The target is DNA-directed RNA polymerases I, II, and III subunit RPABC3, from Pentapetalae.

Target sequence: MPGLLFDDIFTVENLNPNGEKFDKVTRIAAQSEKHGILMHLDVNTEIYPMKEKEKFVMVLTPTLNWNETVGTGDDMQNEQKSLADKFEYIMHGLLYKISEDGSGSDVKVGVYASFGGLQMMLRVDPIHCTKFKVDQKLFLLIRKLP

Starting minibinder sequence: MSLKLLKKEDLEIKLGDKIVKGTLYIYKDDDGTILTHPFVPDGDVNIEELFNYFKKFEGFKDLVIAKK

Computed backbone of the complex, before any changes:
């Protein structure tokens, strides 16, 4: 998909991993099976419940306008098939920090974003984060998998 | 972080020729520095249109949308 910053499938490993208890917000610790990517993400679980061992698709994208099935010209139908229509939980926010962690051949990159104060941290290999830019506005989209 | 629900409000929003109904939640956290405004539509809606509607209001740029 052109325009996606990141997409992967995660499994929830832990809820509130530092023992902190939050009302109406849950910090999830999730891991990608294919790439070993670690994510911590704050979710409004009063509205969108999350539980351990759930699998979900997560997408980061700078825009919700995604026109993949339309012809050319002035077809108004294109606007009704946005990327977000396939997802259940959408947040908009700002990527505010990219930092290196580790040393030698085991360098990881931390990517940090805030969605109205709800935090995301991704810990990725450098090869997976070439599209991210500090001060970039982005959408985070989640859909649970059966 | 602890979110306190300040207000829960039913809204009707006109998107083009359509009326979209839903519930707006307004939250404040413990230190008062974060205010999040989830909107939960009652039915199917074009999410991009909904975000474009809210982004023009100063306090709604970081809106959360969740589908039931």
């Amino acid at each position: 998909m052109p325009g996606l910053l990141f997409d992967d499938i995660f499994t929830v490993e832990n809820l509130n991993p530092n023992g902190e208890k939050f009302d109406k917000v849950t910090r999830i610790a999730a891991q990608s099976e294919k790439h070993g990517i670690l994510m911590h993400l704050d979710v409004n679980t009063e509205i969108y419940p999350m539980k351990e061992k759930e699998k979900f698709v997560m997408v980061l994208t700078p825009t919700l306008n995604w026109n993949e099935t339309v012809g050319t010209g002035d077809d108004m139908q294109n606007e009704q098939k946005s990327l977000a229509d396939k997802f259940e939980y959408i947040m908009h926010g700002l990527l505010y920090k990219i930092s290196e962690d580790g040393s030698g051949s085991d360098v990881k990159v931390g990517v940090y974003a805030s969605f109205g104060g709800l935090q995301m941290m991704l810990r990725v290999d450098p090869i997976h984060c070439t599209k991210f830019k500090v001060d970039q506005k982005l959408f985070l989209l989640i859909r649970k998998l059966p | 972080m602890s979110l306190k629900l300040l207000k829960k409000e039913d809204l009707e929003i006109k998107l083009g020729d359509k009326i979209v109904k839903g519930t707006l939640y307004i939250y404040k956290d413990d230190d008062g520095t974060i205010l999040t405004h989830p909107f939960v539509p009652d039915g199917d809606v074009n999410i991009e249109e909904l975000f474009n509607y809210f982004k023009k209001f100063e306090g709604f740029k970081d809106l959360v949308i969740a589908k039931k």

Every structure and binding effect here is a computational prediction, and none comes from an experiment.

We begin with P38L, on the binder's third strand, where the proline rests against the target's Ile47. The modelled interface improves greatly. Leucine keeps that contact and also reaches the target's Asn44, so a longer nonpolar side chain probably fills this spot better. It also restores the backbone NH that proline lacks, which may steady the strand, and nearby the binder's Thr36 gains a hydrogen bond to the backbone of target Gly116. This design becomes the parent, the best so far, on which we build and against which we compare.

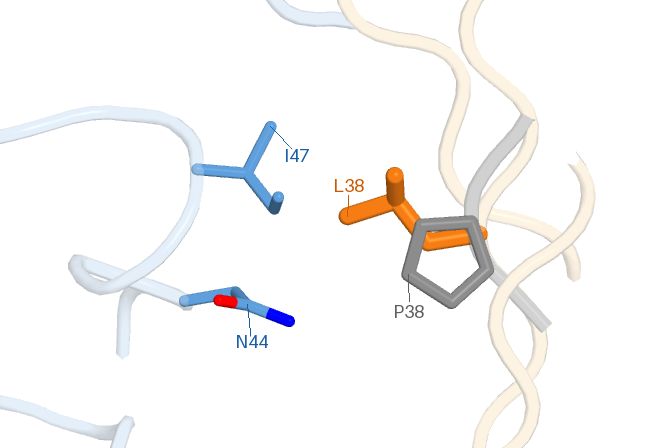
P38L beside target Asn44 and Ile47, with the old side chain in gray, the new one in orange and target residues in blue. Only one of the repeated predictions is pictured each time, with dashes for its possible hydrogen bonds; the text follows the consensus of the predictions, so the two can differ.

Next is M1D+L3R, in the binder's N-terminal loop. Met1 lies against the target's Gly117, while Leu3 touches target Val25 and makes a backbone hydrogen bond with target Asp23. This design ranks far worse. Neither new residue can be placed reliably, so we have no contacts to interpret. Charged groups may be poor substitutes on this nonpolar patch, but we cannot blame either edit alone.

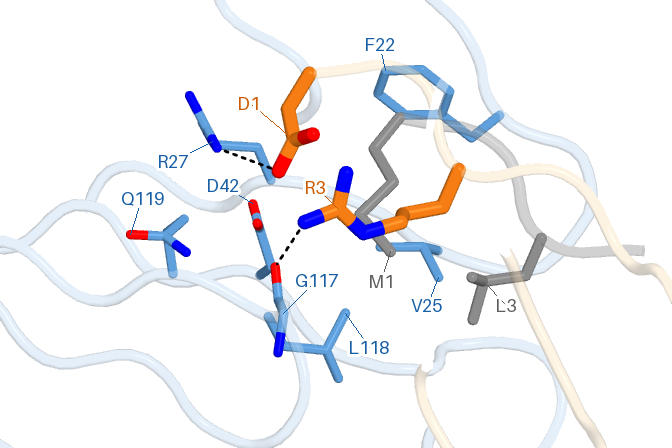
M1D+L3R, with target residues including Phe22, Val25 and Gly117.

With M1P+K61E, we change that same methionine by target Gly117, along with the binder's loop residue Lys61, whose backbone bonds to target His92. The pair is predicted to be advantageous, and both edits carry forward. Pro1 only grazes the target around Phe22, Arg27 and Gly117, and Glu61 keeps the backbone bond. These contacts don't explain the gain, though the reversed charge may suit the local surface.

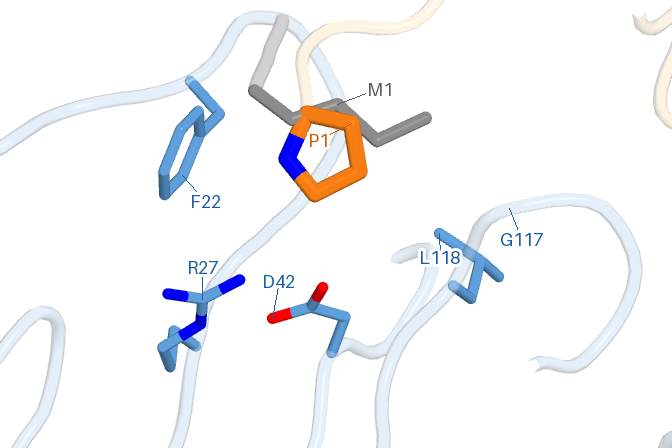
M1P amid target Phe22, Arg27, Asp42, Gly117 and Leu118.

Now consider L3M+L38F. In the parent, Leu3 meets target Asp23 and Val25, and Leu38 sits against target Asn44 and Ile47. The modelled interface deteriorates. Both new side chains reach the target's Leu118, but binder positions 2 and 3 lose their hydrogen bonds to Asp23, and binder Tyr27 loses its bond to Asn44. Perhaps the longer side chains buy extra packing by pushing polar partners apart.

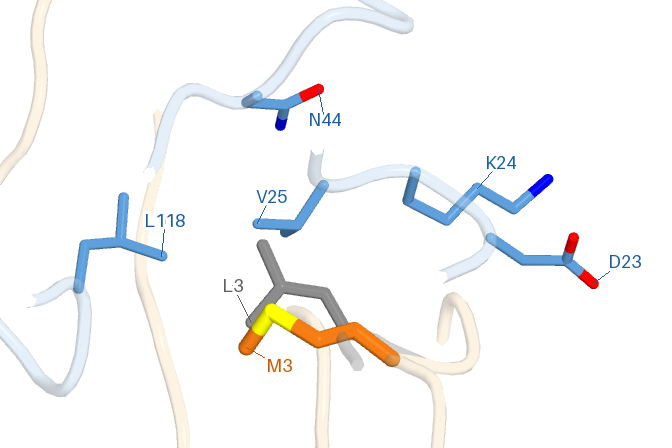
L3M with target Asp23, Lys24, Val25, Asn44 and Leu118.

In L5D+V40F, the binder's first-strand Leu5 starts out against target Lys24, and its third-strand Val40 just brushes target Ile47. The result ranks worse than the parent. Asp5 forms a salt bridge with Lys24, and Phe40 settles onto Ile47. However, the aspartate also lies close to the target's Glu46, and the binder's Lys67 loses contacts with target Ala84 and Phe87. Repulsion between the acids, or those losses elsewhere, may outweigh the gains.

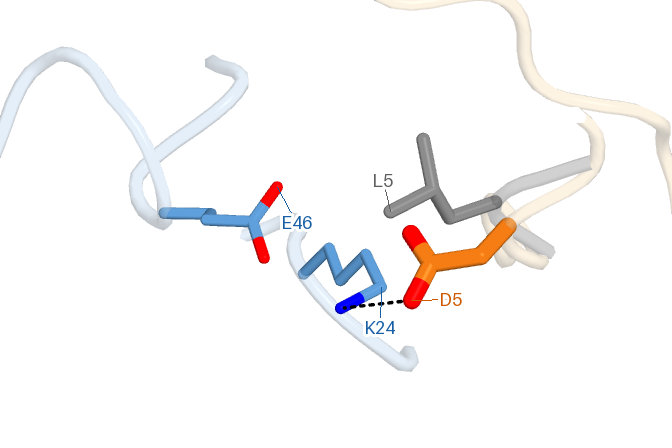
L5D next to target Lys24 and Glu46.

E49D shortens a glutamate in the binder's helix that has no consistent contact with the target. The edit is predicted to be tolerated, with essentially no change in rank. Aspartate finds no lasting partner either and keeps the same charge, which is presumably why it matters so little. We keep the parent.

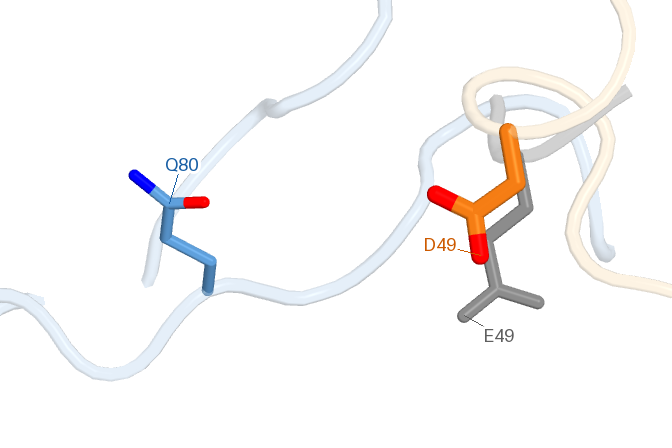
E49D, shown with target Gln80.

E48D+K67E brings in the binder's fourth strand. There, Lys67 hydrogen-bonds to the backbone of target Ala84, Asp85 and Phe87, lies against Phe87 and Glu88, and pairs backbone to backbone with Glu88. In the binder's helix, Glu48 touches target Leu64 and Asn65. The combination is predicted to be severely damaging. Asp48 hardly reaches the target, and Glu67 retains only the backbone pairing. Lysine can donate hydrogen bonds to backbone carbonyls and a charged glutamate cannot, a plausible cause, although both positions lose contacts.

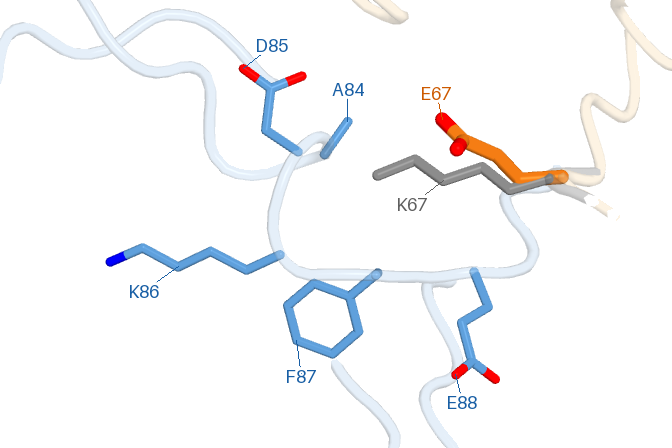
K67E alongside the target stretch from Ala84 to Glu88.

What about E48T alone, replacing the glutamate that leans on target Leu64 and Asn65? It ranks about level with the parent, which stays in place. Threonine touches Leu64 but gives up Asn65, suggesting that neither that contact nor the negative charge is essential.

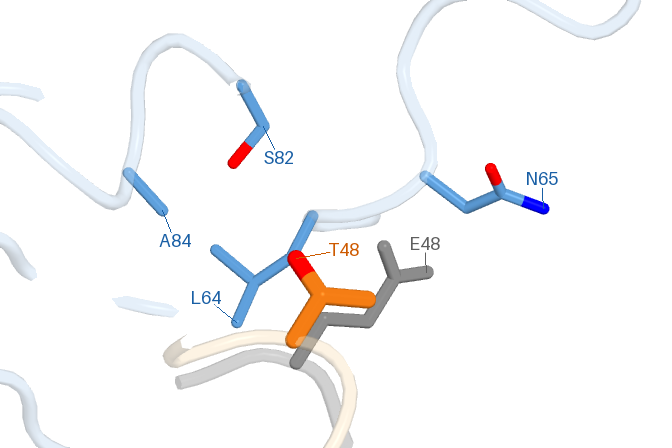
E48T with target Leu64, Asn65, Ser82 and Ala84.

E48L+K67E again changes the binder's Glu48, by target Leu64 and Asn65, and its Lys67, which engages the target between Ala84 and Glu88. The modelled interface deteriorates sharply. Leu48 preserves the contacts at its position, while Glu67 holds on to Glu88 but loses the bonds to Ala84, Asp85 and Phe87. Suspicion therefore falls on the missing lysine, even though K67E is never tested alone.

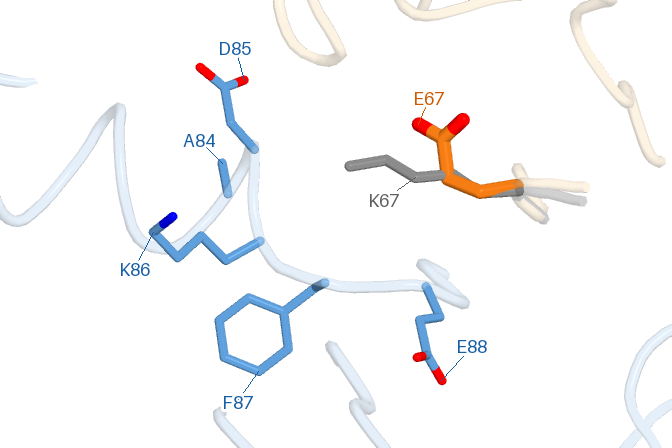
K67E with target Ala84, Asp85, Lys86, Phe87 and Glu88.

We move to L63N+V64Y, where a binder loop enters the fourth strand. Leu63 shares a backbone hydrogen bond with target His92, and Val64 nestles against target Tyr89 and Met91. This design ranks much worse, and the model gives no dependable placement for either new residue. Tyrosine may be too large for the valine's site, or asparagine may unsettle the binder's fold, but both ideas are conjecture.

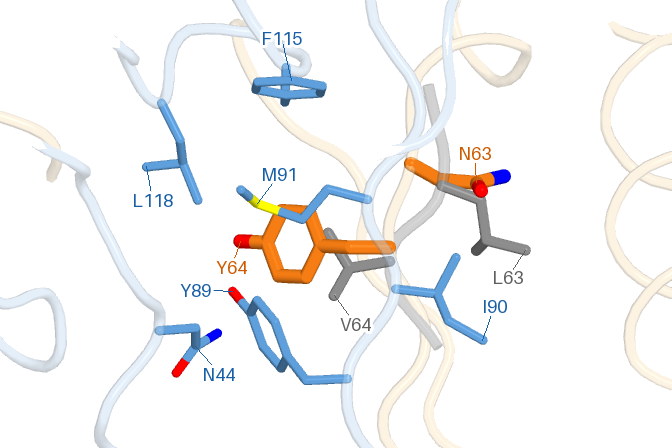
L63N+V64Y, with target residues including Tyr89, Ile90 and Met91.

Back at the binder's N-terminus, S2D replaces a serine that touches target Phe22 and Asp23 and bonds to the latter's backbone. The modelled interface is about as good as before, and the parent stands. Asp2 keeps only Phe22, and binder Leu3 loses its bond to Asp23. Meanwhile, binder Pro1 and Thr36 pick up target Asp42 and Leu118, respectively, which may compensate.

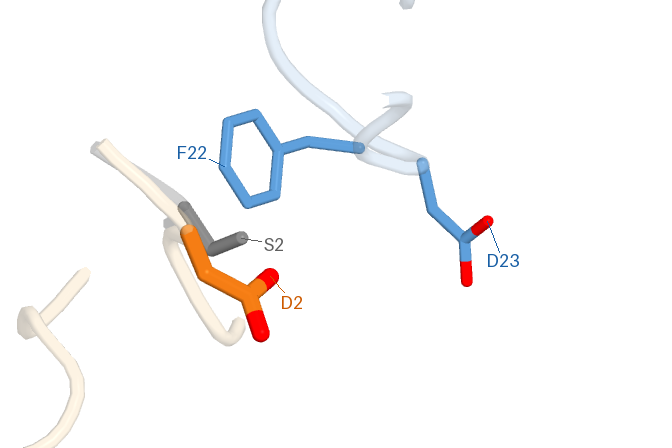
S2D beside target Phe22 and Asp23.

L15A+E49I alters the binder's first strand and its helix, at residues that have no persistent contact with the target. It ranks better and becomes the new parent. Neither new side chain engages the target steadily, but binder Asn46 and the backbone of binder Ile47 now hydrogen-bond to target Asp85, while contacts with target Ala84 fall away. The benefit looks indirect, perhaps a small shift at the start of the helix, and we cannot assign it to one edit.

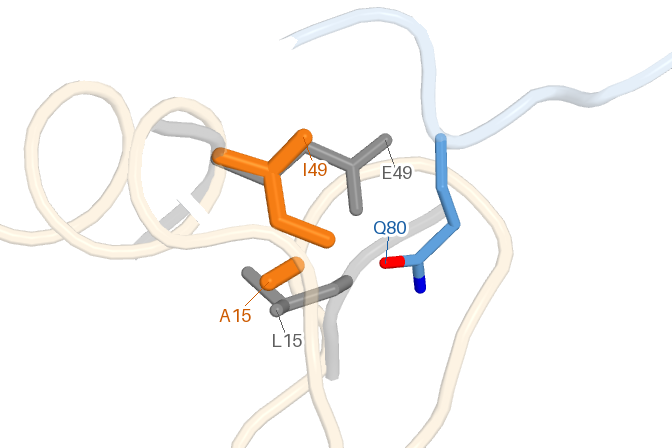
L15A+E49I, shown with target Gln80.

P1M+E61K restores the starting residues at these positions. In the current parent, Pro1 skims the target, and Glu61 has a salt bridge to target Lys137 as well as its backbone bond to target His92. The reversal is predicted to be damaging. Met1 rests on target Gly117 and Leu118, and Lys61 keeps the backbone bond, but the salt bridge is gone. That fits a preference for an acid near Lys137, with the caveat that positions 1 and 61 again change together.

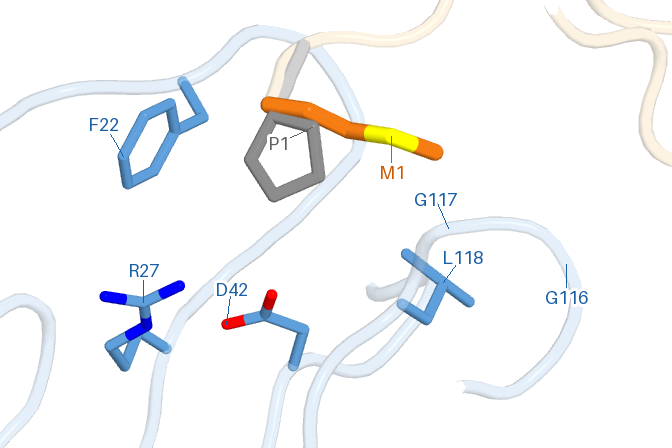
P1M among target residues including Phe22, Gly117 and Leu118.

I65L exchanges isomers on the binder's fourth strand, where Ile65 pairs its backbone with target Ile90. The design ranks worse. Leucine maintains that pairing, yet the binder's Lys67 loses its hydrogen bond and packing with target Phe87. Beta-branched residues such as isoleucine favor strands, so Ile65 may help hold the lysine in position.

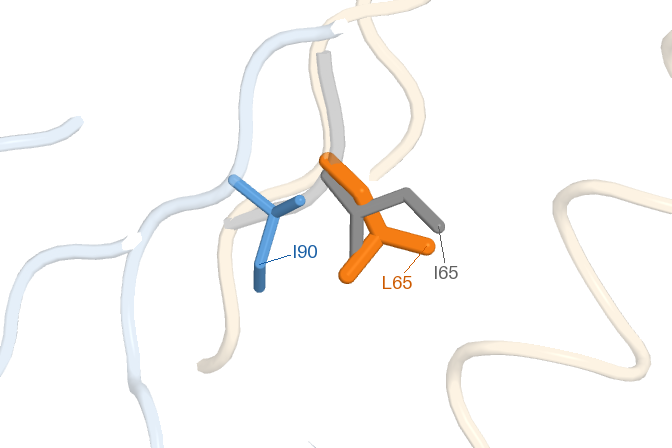
I65L next to target Ile90.

Take Y27K+E48F. Tyr27, on the binder's second strand, lies against target Lys24 and hydrogen-bonds to target Asn44 and Glu46, while binder Glu48 touches target Leu64. Here the modelled interface deteriorates greatly. Lys27 makes only a salt bridge with Glu46, and Phe48 touches target Leu64 and Asn65. New contacts appear around target Gly116, but binder Leu3, Tyr25 and Leu38 lose contacts with target Asp23, Ile47 and Asn44, respectively. Losing the tyrosine may loosen this whole patch, though the bulky phenylalanine could contribute.

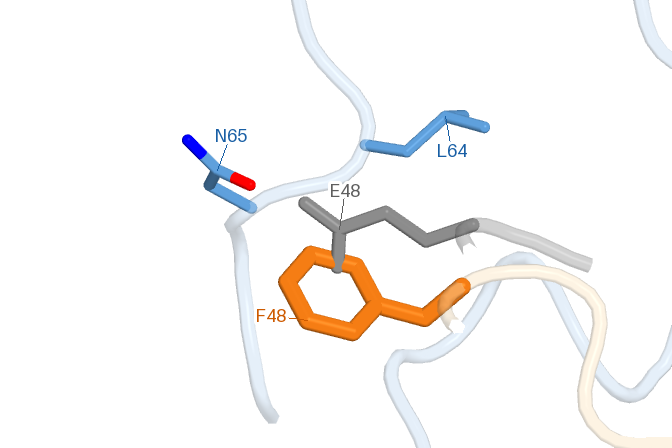
E48F beside target Leu64 and Asn65.

Y27R+I34K replaces the same tyrosine, with its contacts to target Lys24, Asn44 and Glu46, and a binder loop isoleucine that scarcely meets target Gly116. The prediction is that this is highly damaging. Arg27 forms a salt bridge with Glu46 and Lys34 rests on Gly116, but the tyrosine's other contacts vanish, and binder Leu38 again loses Asn44. Although neither design isolates position 27, both suggest that a salt bridge cannot replace the ring and hydroxyl, especially with the positive Lys24 nearby.

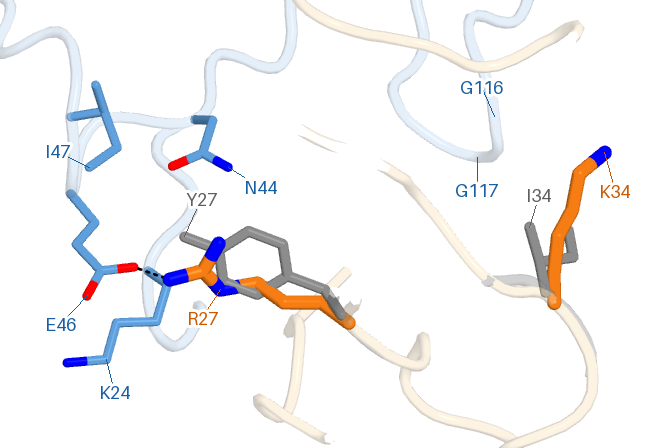
Y27R+I34K, with target residues including Lys24, Asn44, Glu46 and Gly116.

The best design overall is therefore the one carrying M1P+L15A+P38L+E49I+K61E. It ranks far better than the start, and its interface is predicted with confidence.

Final sequence: PSLKLLKKEDLEIKAGDKIVKGTLYIYKDDDGTILTHLFVPDGDVNIEILFNYFKKFEGFEDLVIAKK

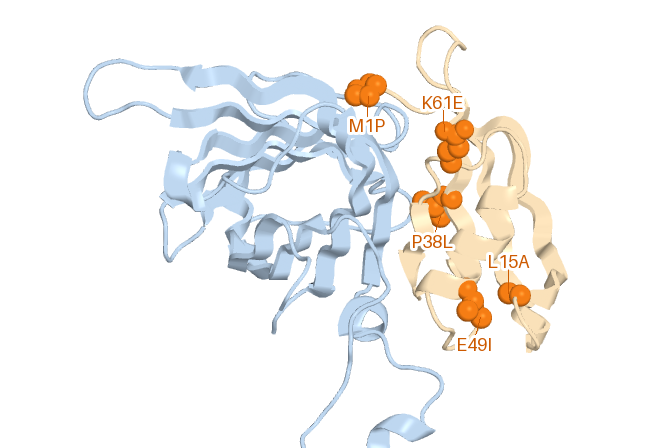
The final complex, with the target in pale blue, the binder in pale orange and side chains that differ from the start as orange spheres.

So what does this target want from a binder? The predictions favor backbone pairing of binder positions 63, 65 and 67 with target His92, Ile90 and Glu88. Along that stretch, they favor a compact nonpolar Val64, a beta-branched Ile65, and Lys67 donating hydrogen bonds to the target's backbone, probably helped by an acid at position 61 facing target Lys137. The binder's Ile47 and Phe51 supply nonpolar packing around target Ile90, and its Asn46 bonds to target Asp85, although no edit tests these residues.

On the patch around target Asn44, the clearest preference is for leucine at binder position 38, with Tyr27 apparently valuable for combining packing and hydrogen bonds. Binder positions 2, 48 and 49 allow some variation. The predictions argue against an acid at binder position 67, a positive charge at 27, charges at 1 and 3 together, and an acid close to target Glu46. Larger aromatics at binder positions 38, 40 and 64 also appear only in designs that rank worse. Since those warnings come from paired edits, treat them as leads, and weigh each new contact against the contacts it displaces.